Target, a peptidyl-prolyl cis-trans isomerase: MENLTSPPPNVIDLSKKYSVTVHTSRGDFVIALVDPSVAPQTVNNFVYLAQNHFYDGLTFHRVVAGFVVQGGDPAGNGTGGPAYKLPDESNPSKWPRGTAGMASSAAGVSGSQFFITLGDAPFLATNGVYNHFGQVTSGMDVIDKIQAGDTMRSLDVSAS

Starting binder, a nanobody: QVQLVESGGGLVQAGGSLRLSCAASGFTVSNLVSAWYRQAPGKEREWVAAILPSPDDIKYADSVKGRFTISRDNAKNTVYLQMNSLKPEDTAVYYCYVIYEKPYWGQGTQVTVSA

The two are predicted to dock like this:
């Protein structure tokens, strides 16, 4: 599933809360996703890709000490992902440690690449939209150990 | 010893320019998050400009966009902030910020912009 050309069909229920357990080569961490109404296309896309095993076996290809751990690129080098971009949806004023966002460039918000902040990153809140989509609720100690090349074995979605 | 030392602050008239320098020692700034923050009297410290590495992506706070330029000279191990078209509201202590194994701050340099 390396070259998706269009955004996924709707698979989320806006009235539910979503969390994702990411099983990595270093252990597990859990992302509590934002309320779907805050970032509906971003949440739907992440849930869809997780449920359809898009991230299975992909790496964290970029680790910037004290800043972010980034992954979810099928090319494994920052250049890949779905052909589609996500719309700008969520740009909160604060980015505390453990915040999940979608990677972004001049070309737009990535359909698959995402990062977790390792510390406060307030400069993500201005001049760019990284579609904040979640907060890590457990396993920041696992994330702190991730090195470039570590893998995501699977992502388990929970809805309540 | 990890150290960040700012210089280049001072008093300048509105519309003028200053260039701040942040010399790093004890580590190399290449491929690290580098930023400038500022703190006006009675206000919270706020970020002004940042270089996000790998690859470098430069961000500015809206209040300074188009007037300030952040840059990095890896050979001199130095981060710069070129400040043009200065306004009285730019008056603050400016702090260099670099994330190496943890966040490091410089001592700050005063910038005062007179009307």
């Amino acid at each position: 599933m390396e070259n998706l050309t269009s955004p996924p069909p709707n698979v989320i229920d806006l009235s539910k809360k979503y969390s994702v357990t990411v099983h990595t080569s270093r252990g597990d961490f859990v992302i509590a996703l934002v309320d779907p109404s805050v970032a509906p296309q971003t949440v739907n896309n992440f849930v869809y890709l997780a449920q359809n095993h898009f991230y299975d076996g992909l790496t964290f290809h970029r680790v910037v000490a004290g800043f972010v751990v980034q992954g979810g690129d099928p090319a494994g080098n920052g250049t890949g992902g779905p052909a589609y971009k996500l719309p700008d949806e969520s740009n909160p004023s604060k980015w505390p440690r453990g915040t999940a966002g979608m990677a972004s460039s001049a070309a737009g918000v990535s359909g698959s690449q995402f990062f977790i902040t390792l510390g406060d990153a307030p400069f993500l809140a201005t001049n760019g939209v990284y579609n904040h989509f979640g907060q890590v609720t457990s396993g920041m100690d696992v994330i702190d150990k991730i090195q470039a090349g570590d893998t995501m074995r699977s992502l388990d979605v929970s809805a309540s | 010893q990890v150290q960040l030392v700012e210089s280049g602050g001072g008093l300048v008239q509105a519309g003028g320019s200053l260039r701040l320098s942040c010399a790093a020692s004890g580590f190399t700034v290449s491929n690290l998050v580098s930023a400038w923050y500022r703190q006006a009297p009675g206000k919270e410290r706020e970020w002004v400009a940042a270089i996000l590495p790998s690859p470098d992506d430069i961000k500015y706070a809206d209040s300074v966009k188009g007037r300030f330029t952040i840059s990095r000279d890896n050979a001199k191990n130095t981060v710069y902030l070129q400040m043009n078209s200065l306004k009285p509201e730019d008056t603050a202590v400016y702090y260099c910020y670099v994330i190496y194994e943890k966040p490091y701050w410089g001592q700050g340099t005063q910038v005062t912009v007179s009307a």

The target site combined a helical patch (P122, F123, L124), strand residues including R62, V64 and F67, and loops carrying G66 and Y130. The binder's V33, W47, A50 and L52 gathered around target F123, while CDR2 made hydrogen bonds to target R62 and Y130. Nanobody numbering here is sequential along the chain. All structures and binding changes were predicted by computation, not observed.

## Round 1: I99L

Binder I99, in CDR3, rested against target G66. The I99L variant was predicted to lose affinity, and the starting design remained the current lead. No reliable pose emerged. Leucine branches farther from the backbone than isoleucine, which may have spoiled a close fit.

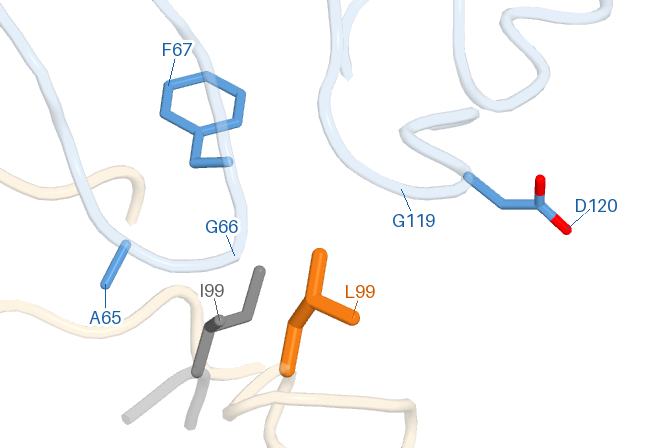
I99L near target A65, G66 and F67, with the old side chain gray, the new one orange and target residues blue. The close-ups each come from a single predicted structure, whose polar contacts are dashed; the text follows the consensus of the predictions, so the two can differ.

## Round 2: P53Y

In CDR2, P53 touched target V64 and hydrogen-bonded through its backbone to target R62. The modelled interface after P53Y was plausibly less stable. The variant could not be placed with confidence; losing proline's rigidity may have loosened the loop.

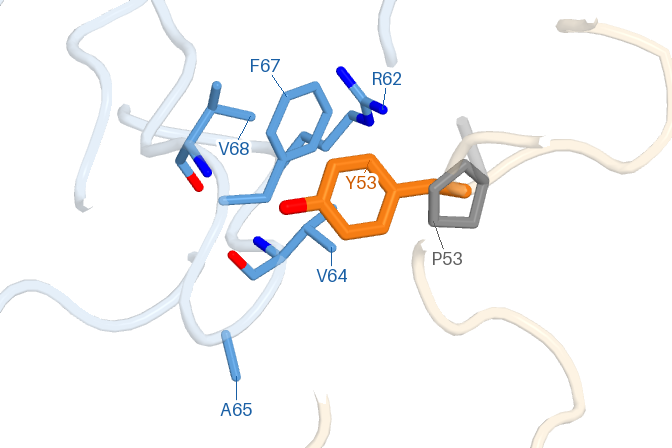
P53Y laid onto the earlier pose, near target R62, V64 and F67.

## Round 3: V33Y

V33, in CDR1, sat against target F67 and F123. In the prediction, V33Y seemed to hurt binding. Its pose was uncertain, but tyrosine was probably too large for the space beside those rings.

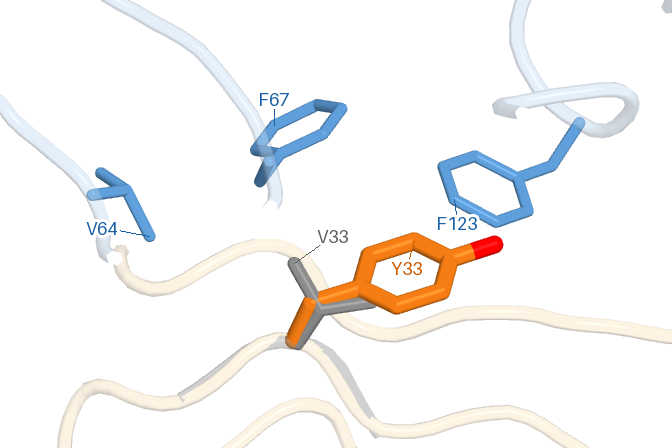
V33Y laid onto the earlier pose, near target V64, F67 and F123.

## Round 4: S34N/S54M

S34, in CDR1, had no consistent target contact, while S54, in CDR2, made a backbone hydrogen bond to target R62. S34N/S54M made for a better predicted binder and became the current lead.

N34 also made no lasting contact. M54 leaned on target Y130 instead of bonding to R62, and binder P53 lost touch with target V64. Methionine against an aromatic ring is a plausible gain, but neither mutation was tested alone.

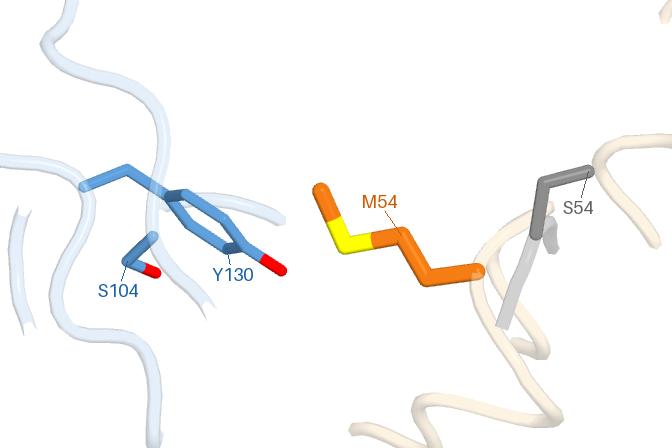
S54M near target S104 and Y130, with the old binder laid onto the new pose.

## Round 5: D57I/K59M

Both positions lay in CDR2. D57 hydrogen-bonded to target Y130, and K59 now lay against target N127, bonding to its backbone. D57I/K59M pushed predicted binding sharply downward. No dependable pose was found. These greasy side chains may have suited the polar contacts poorly, though either could have been responsible.

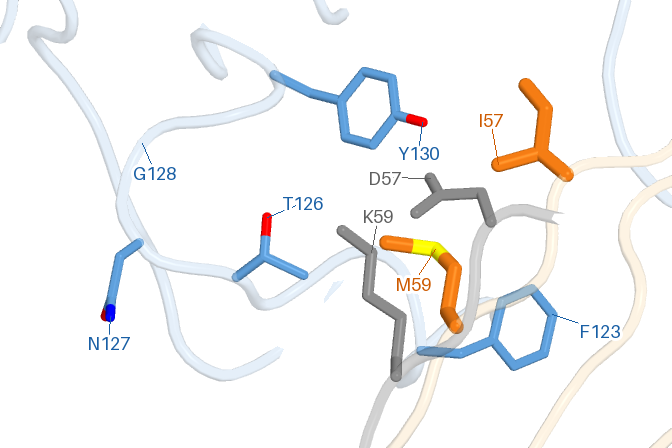
D57I/K59M near target T126, N127 and Y130.

## Round 6: D57F

Here D57, the hydrogen-bond partner of target Y130, was changed alone. The D57F variant lost much of its predicted affinity. Its placement was unresolved, and a bulky nonpolar ring may not have fitted beside the target loop.

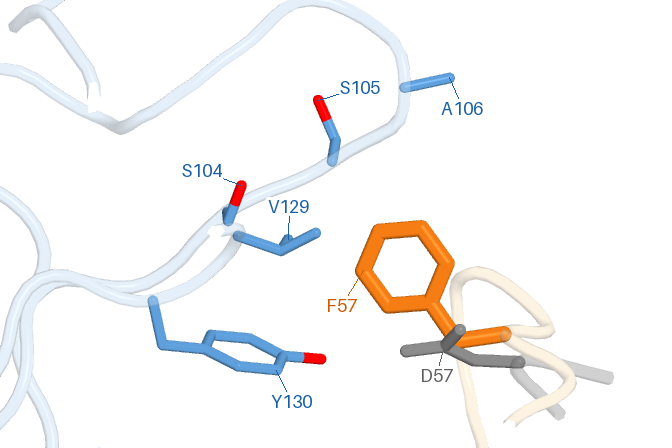
D57F near target S104, V129 and Y130.

## Round 7: P53F

In the current lead, P53 kept its backbone bond to target R62 and rested on target F67. After P53F, the computed interface was plausibly far less stable. As with tyrosine, no trustworthy pose resulted, suggesting that the position needed proline's compactness or rigidity.

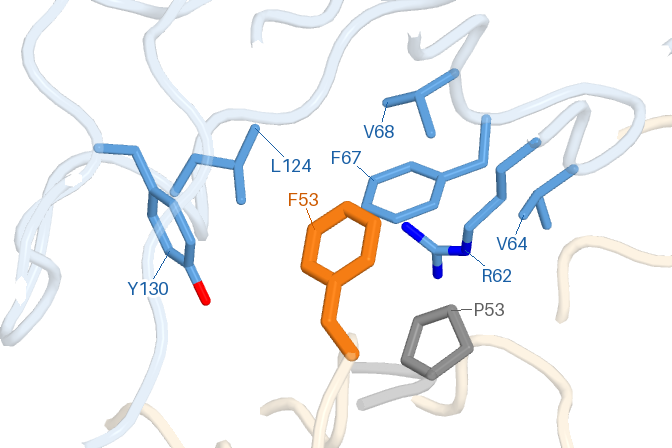
P53F laid onto the earlier pose, near target R62, V64 and F67.

## Round 8: D57S

D57 still held its hydrogen bond to target Y130. D57S seemed to help predicted binding and was carried forward. S57 only grazed Y130, so that bond was evidently dispensable. Given the isoleucine and phenylalanine variants, the position probably preferred something small and polar, with no need for charge.

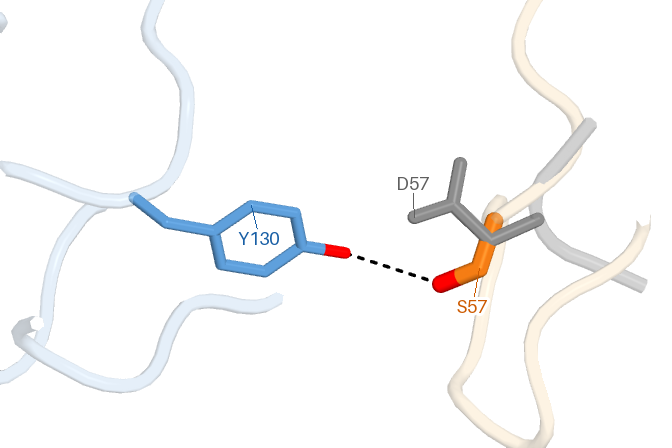
D57S beside target Y130.

## Round 9: I99L

I99 by now touched target F67 as well as G66. In this background, I99L made for a much worse predicted binder. The pose was again uncertain. The two side chains weigh the same, so shape was the likely issue.

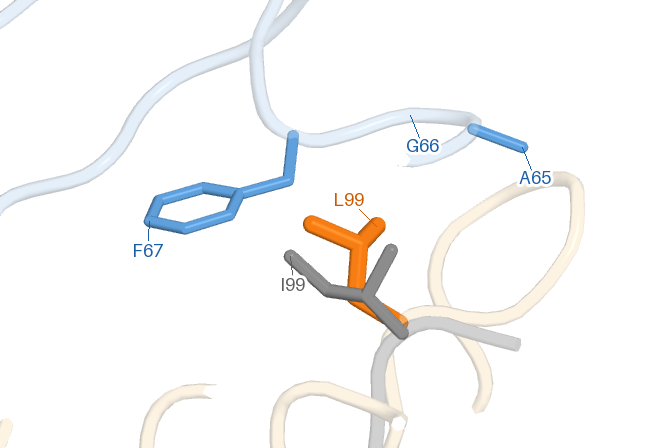
I99L near target A65, G66 and F67.

## Round 10: V33P

V33 remained against target F67 and F123. V33P drove modelled binding steeply downward. No convincing pose was obtained. Proline is close to valine in size, but lacks a backbone NH and may have distorted the end of CDR1.

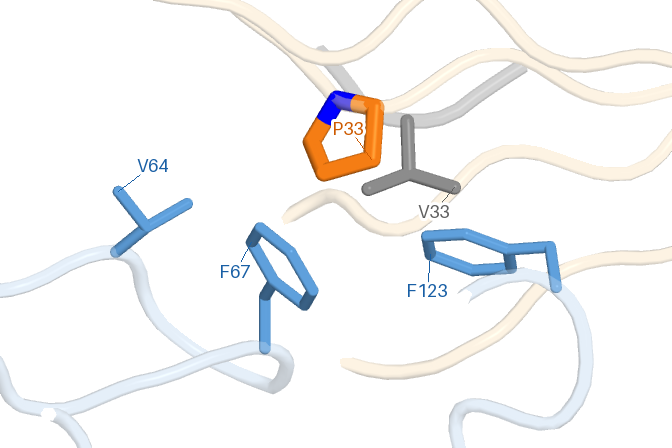
V33P near target V64, F67 and F123.

## Round 11: Y97R

Y97, at the base of CDR3, lightly brushed target D120 and F123. The Y97R variant was predicted to lose a great deal of affinity and had no settled pose. Such faint contacts hardly explain the loss; the ring may have supported the binder's own structure.

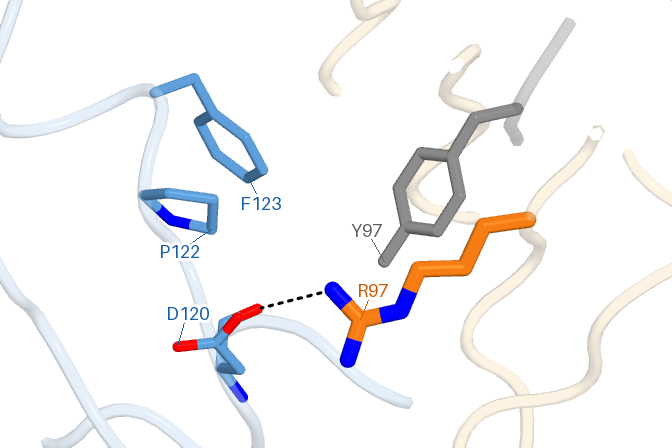
Y97R near target D120, P122 and F123.

## Round 12: E101G

E101, in CDR3, skimmed target A65 and G66. The predicted interface after E101G was plausibly more stable, and this variant became the current lead. G101 skimmed the same residues, so contacts did not explain the gain. Shedding bulk and charge, or freeing the backbone, may have eased the fit.

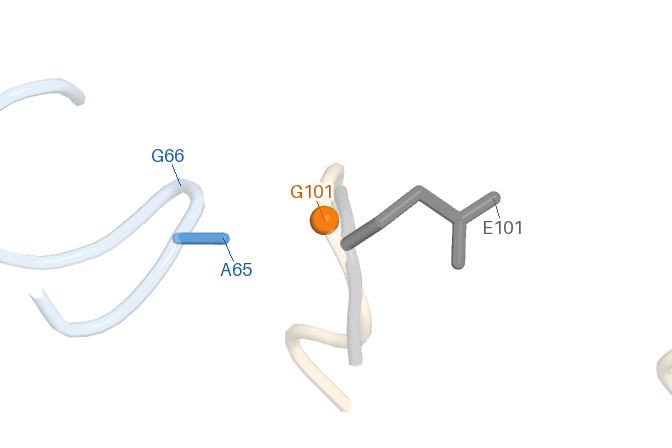
E101G beside target A65 and G66.

## Round 13: S57M/G101F

S57 now had no persistent target contact, and G101 just reached target A65 and G66. Together, S57M/G101F seemed to hurt computed binding badly.

Yet M57 settled on target Y130, F101 met target A65, and binder W47 gained a hydrogen bond to the backbone of target P122. Added bulk at either position may have cost more than these contacts returned.

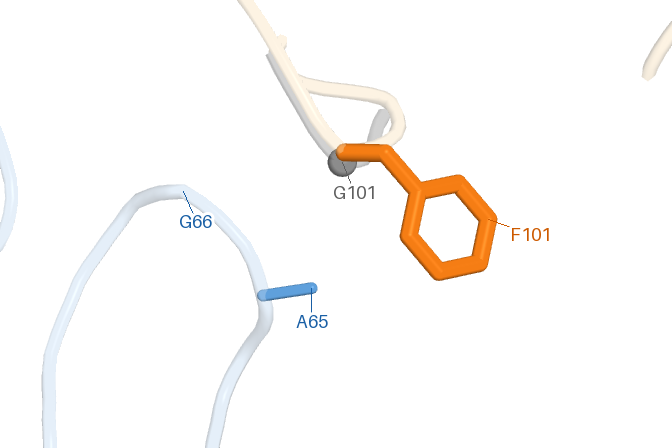
G101F beside target A65 and G66.

## Round 14: I99T

I99 still lay against target G66 and F67. I99T made for a far worse binder in the model, with no credible pose. Threonine keeps isoleucine's branching but is shorter and polar. Taken with leucine, this suggested that both shape and hydrophobicity mattered.

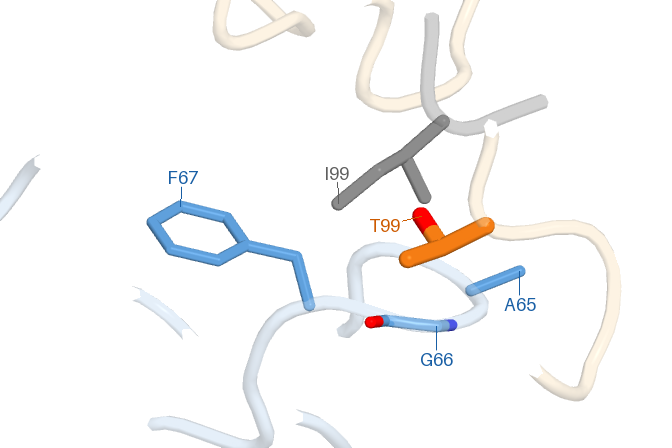
I99T near target A65, G66 and F67.

## Round 15: G101I

G101 had only glancing contact with target A65 and G66. G101I pushed predicted binding a long way down.

I101 found no stable partner. Binder M54 left target F67 and Y130 and made a backbone bond to R62, binder K59 came against Y130, and binder I99 lost F67. The branched side chain may have shifted the whole binder.

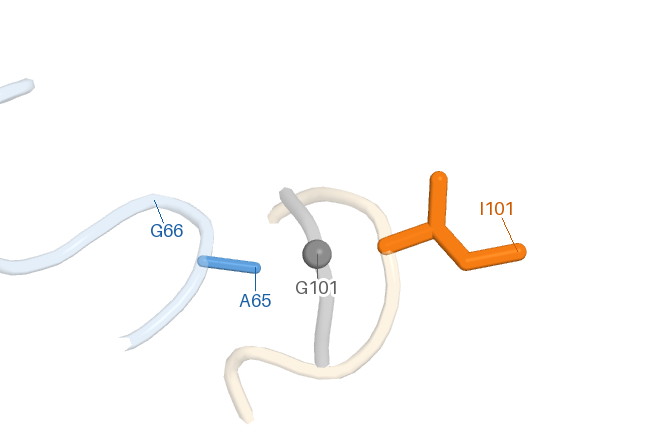
G101I beside target A65 and G66.

## Round 16: G101Y

The same glycine, at the edge of target A65 and G66, was replaced by tyrosine. The G101Y variant lost predicted affinity. Y101 pressed against A65, but binder W47 lost contact with target T126. Like the other variants here, it suggested little room for bulk.

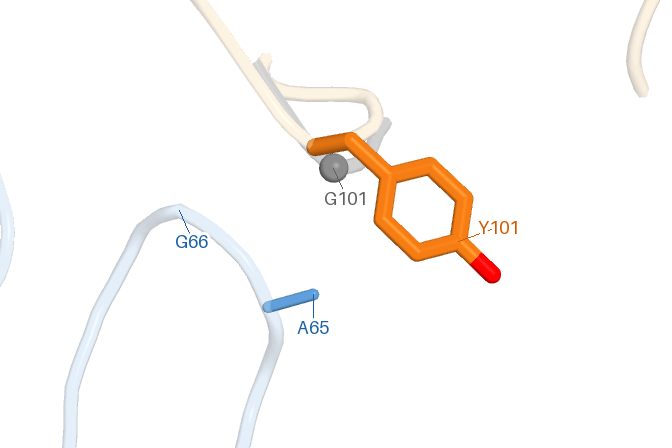
G101Y beside target A65 and G66.

## The resulting design

The best design came from round 12 and carried S34N/S54M/D57S/E101G: QVQLVESGGGLVQAGGSLRLSCAASGFTVSNLVNAWYRQAPGKEREWVAAILPMPDSIKYADSVKGRFTISRDNAKNTVYLQMNSLKPEDTAVYYCYVIYGKPYWGQGTQVTVSA

It was predicted to bind far better than the start, with moderate confidence in the modelled interface.

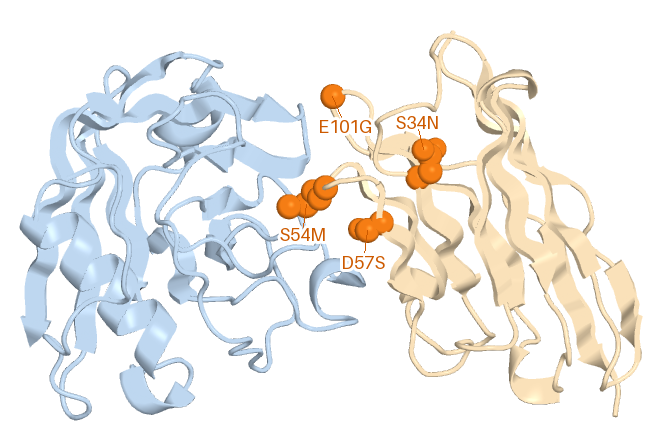
The final complex, with the target pale blue, the binder pale orange and side chains differing from the start as orange spheres.

## What the target wants

The predictions favored a close hydrophobic fit around target F67 and F123. Binder V33 touched both, while W47, A50 and L52 covered F123, with W47 also reaching target P122 and T126. P53 and I99 met F67, and M54 spanned target F67, F115 and Y130. Hydrogen bonds ran from the P53 backbone to target R62 and from framework K65 to target N127.

On the binder, the models favored valine at 33, proline at 53, isoleucine at 99 and tyrosine over arginine at 97. They preferred small, polar serine at 57 and glycine at 101. Methionine at 54 was supported only together with N34. They disfavored aromatic rings at 33, 53, 57 and 101, proline at 33, isoleucine at 101, paired nonpolar replacements at 57 and 59, and even conservative changes at 99.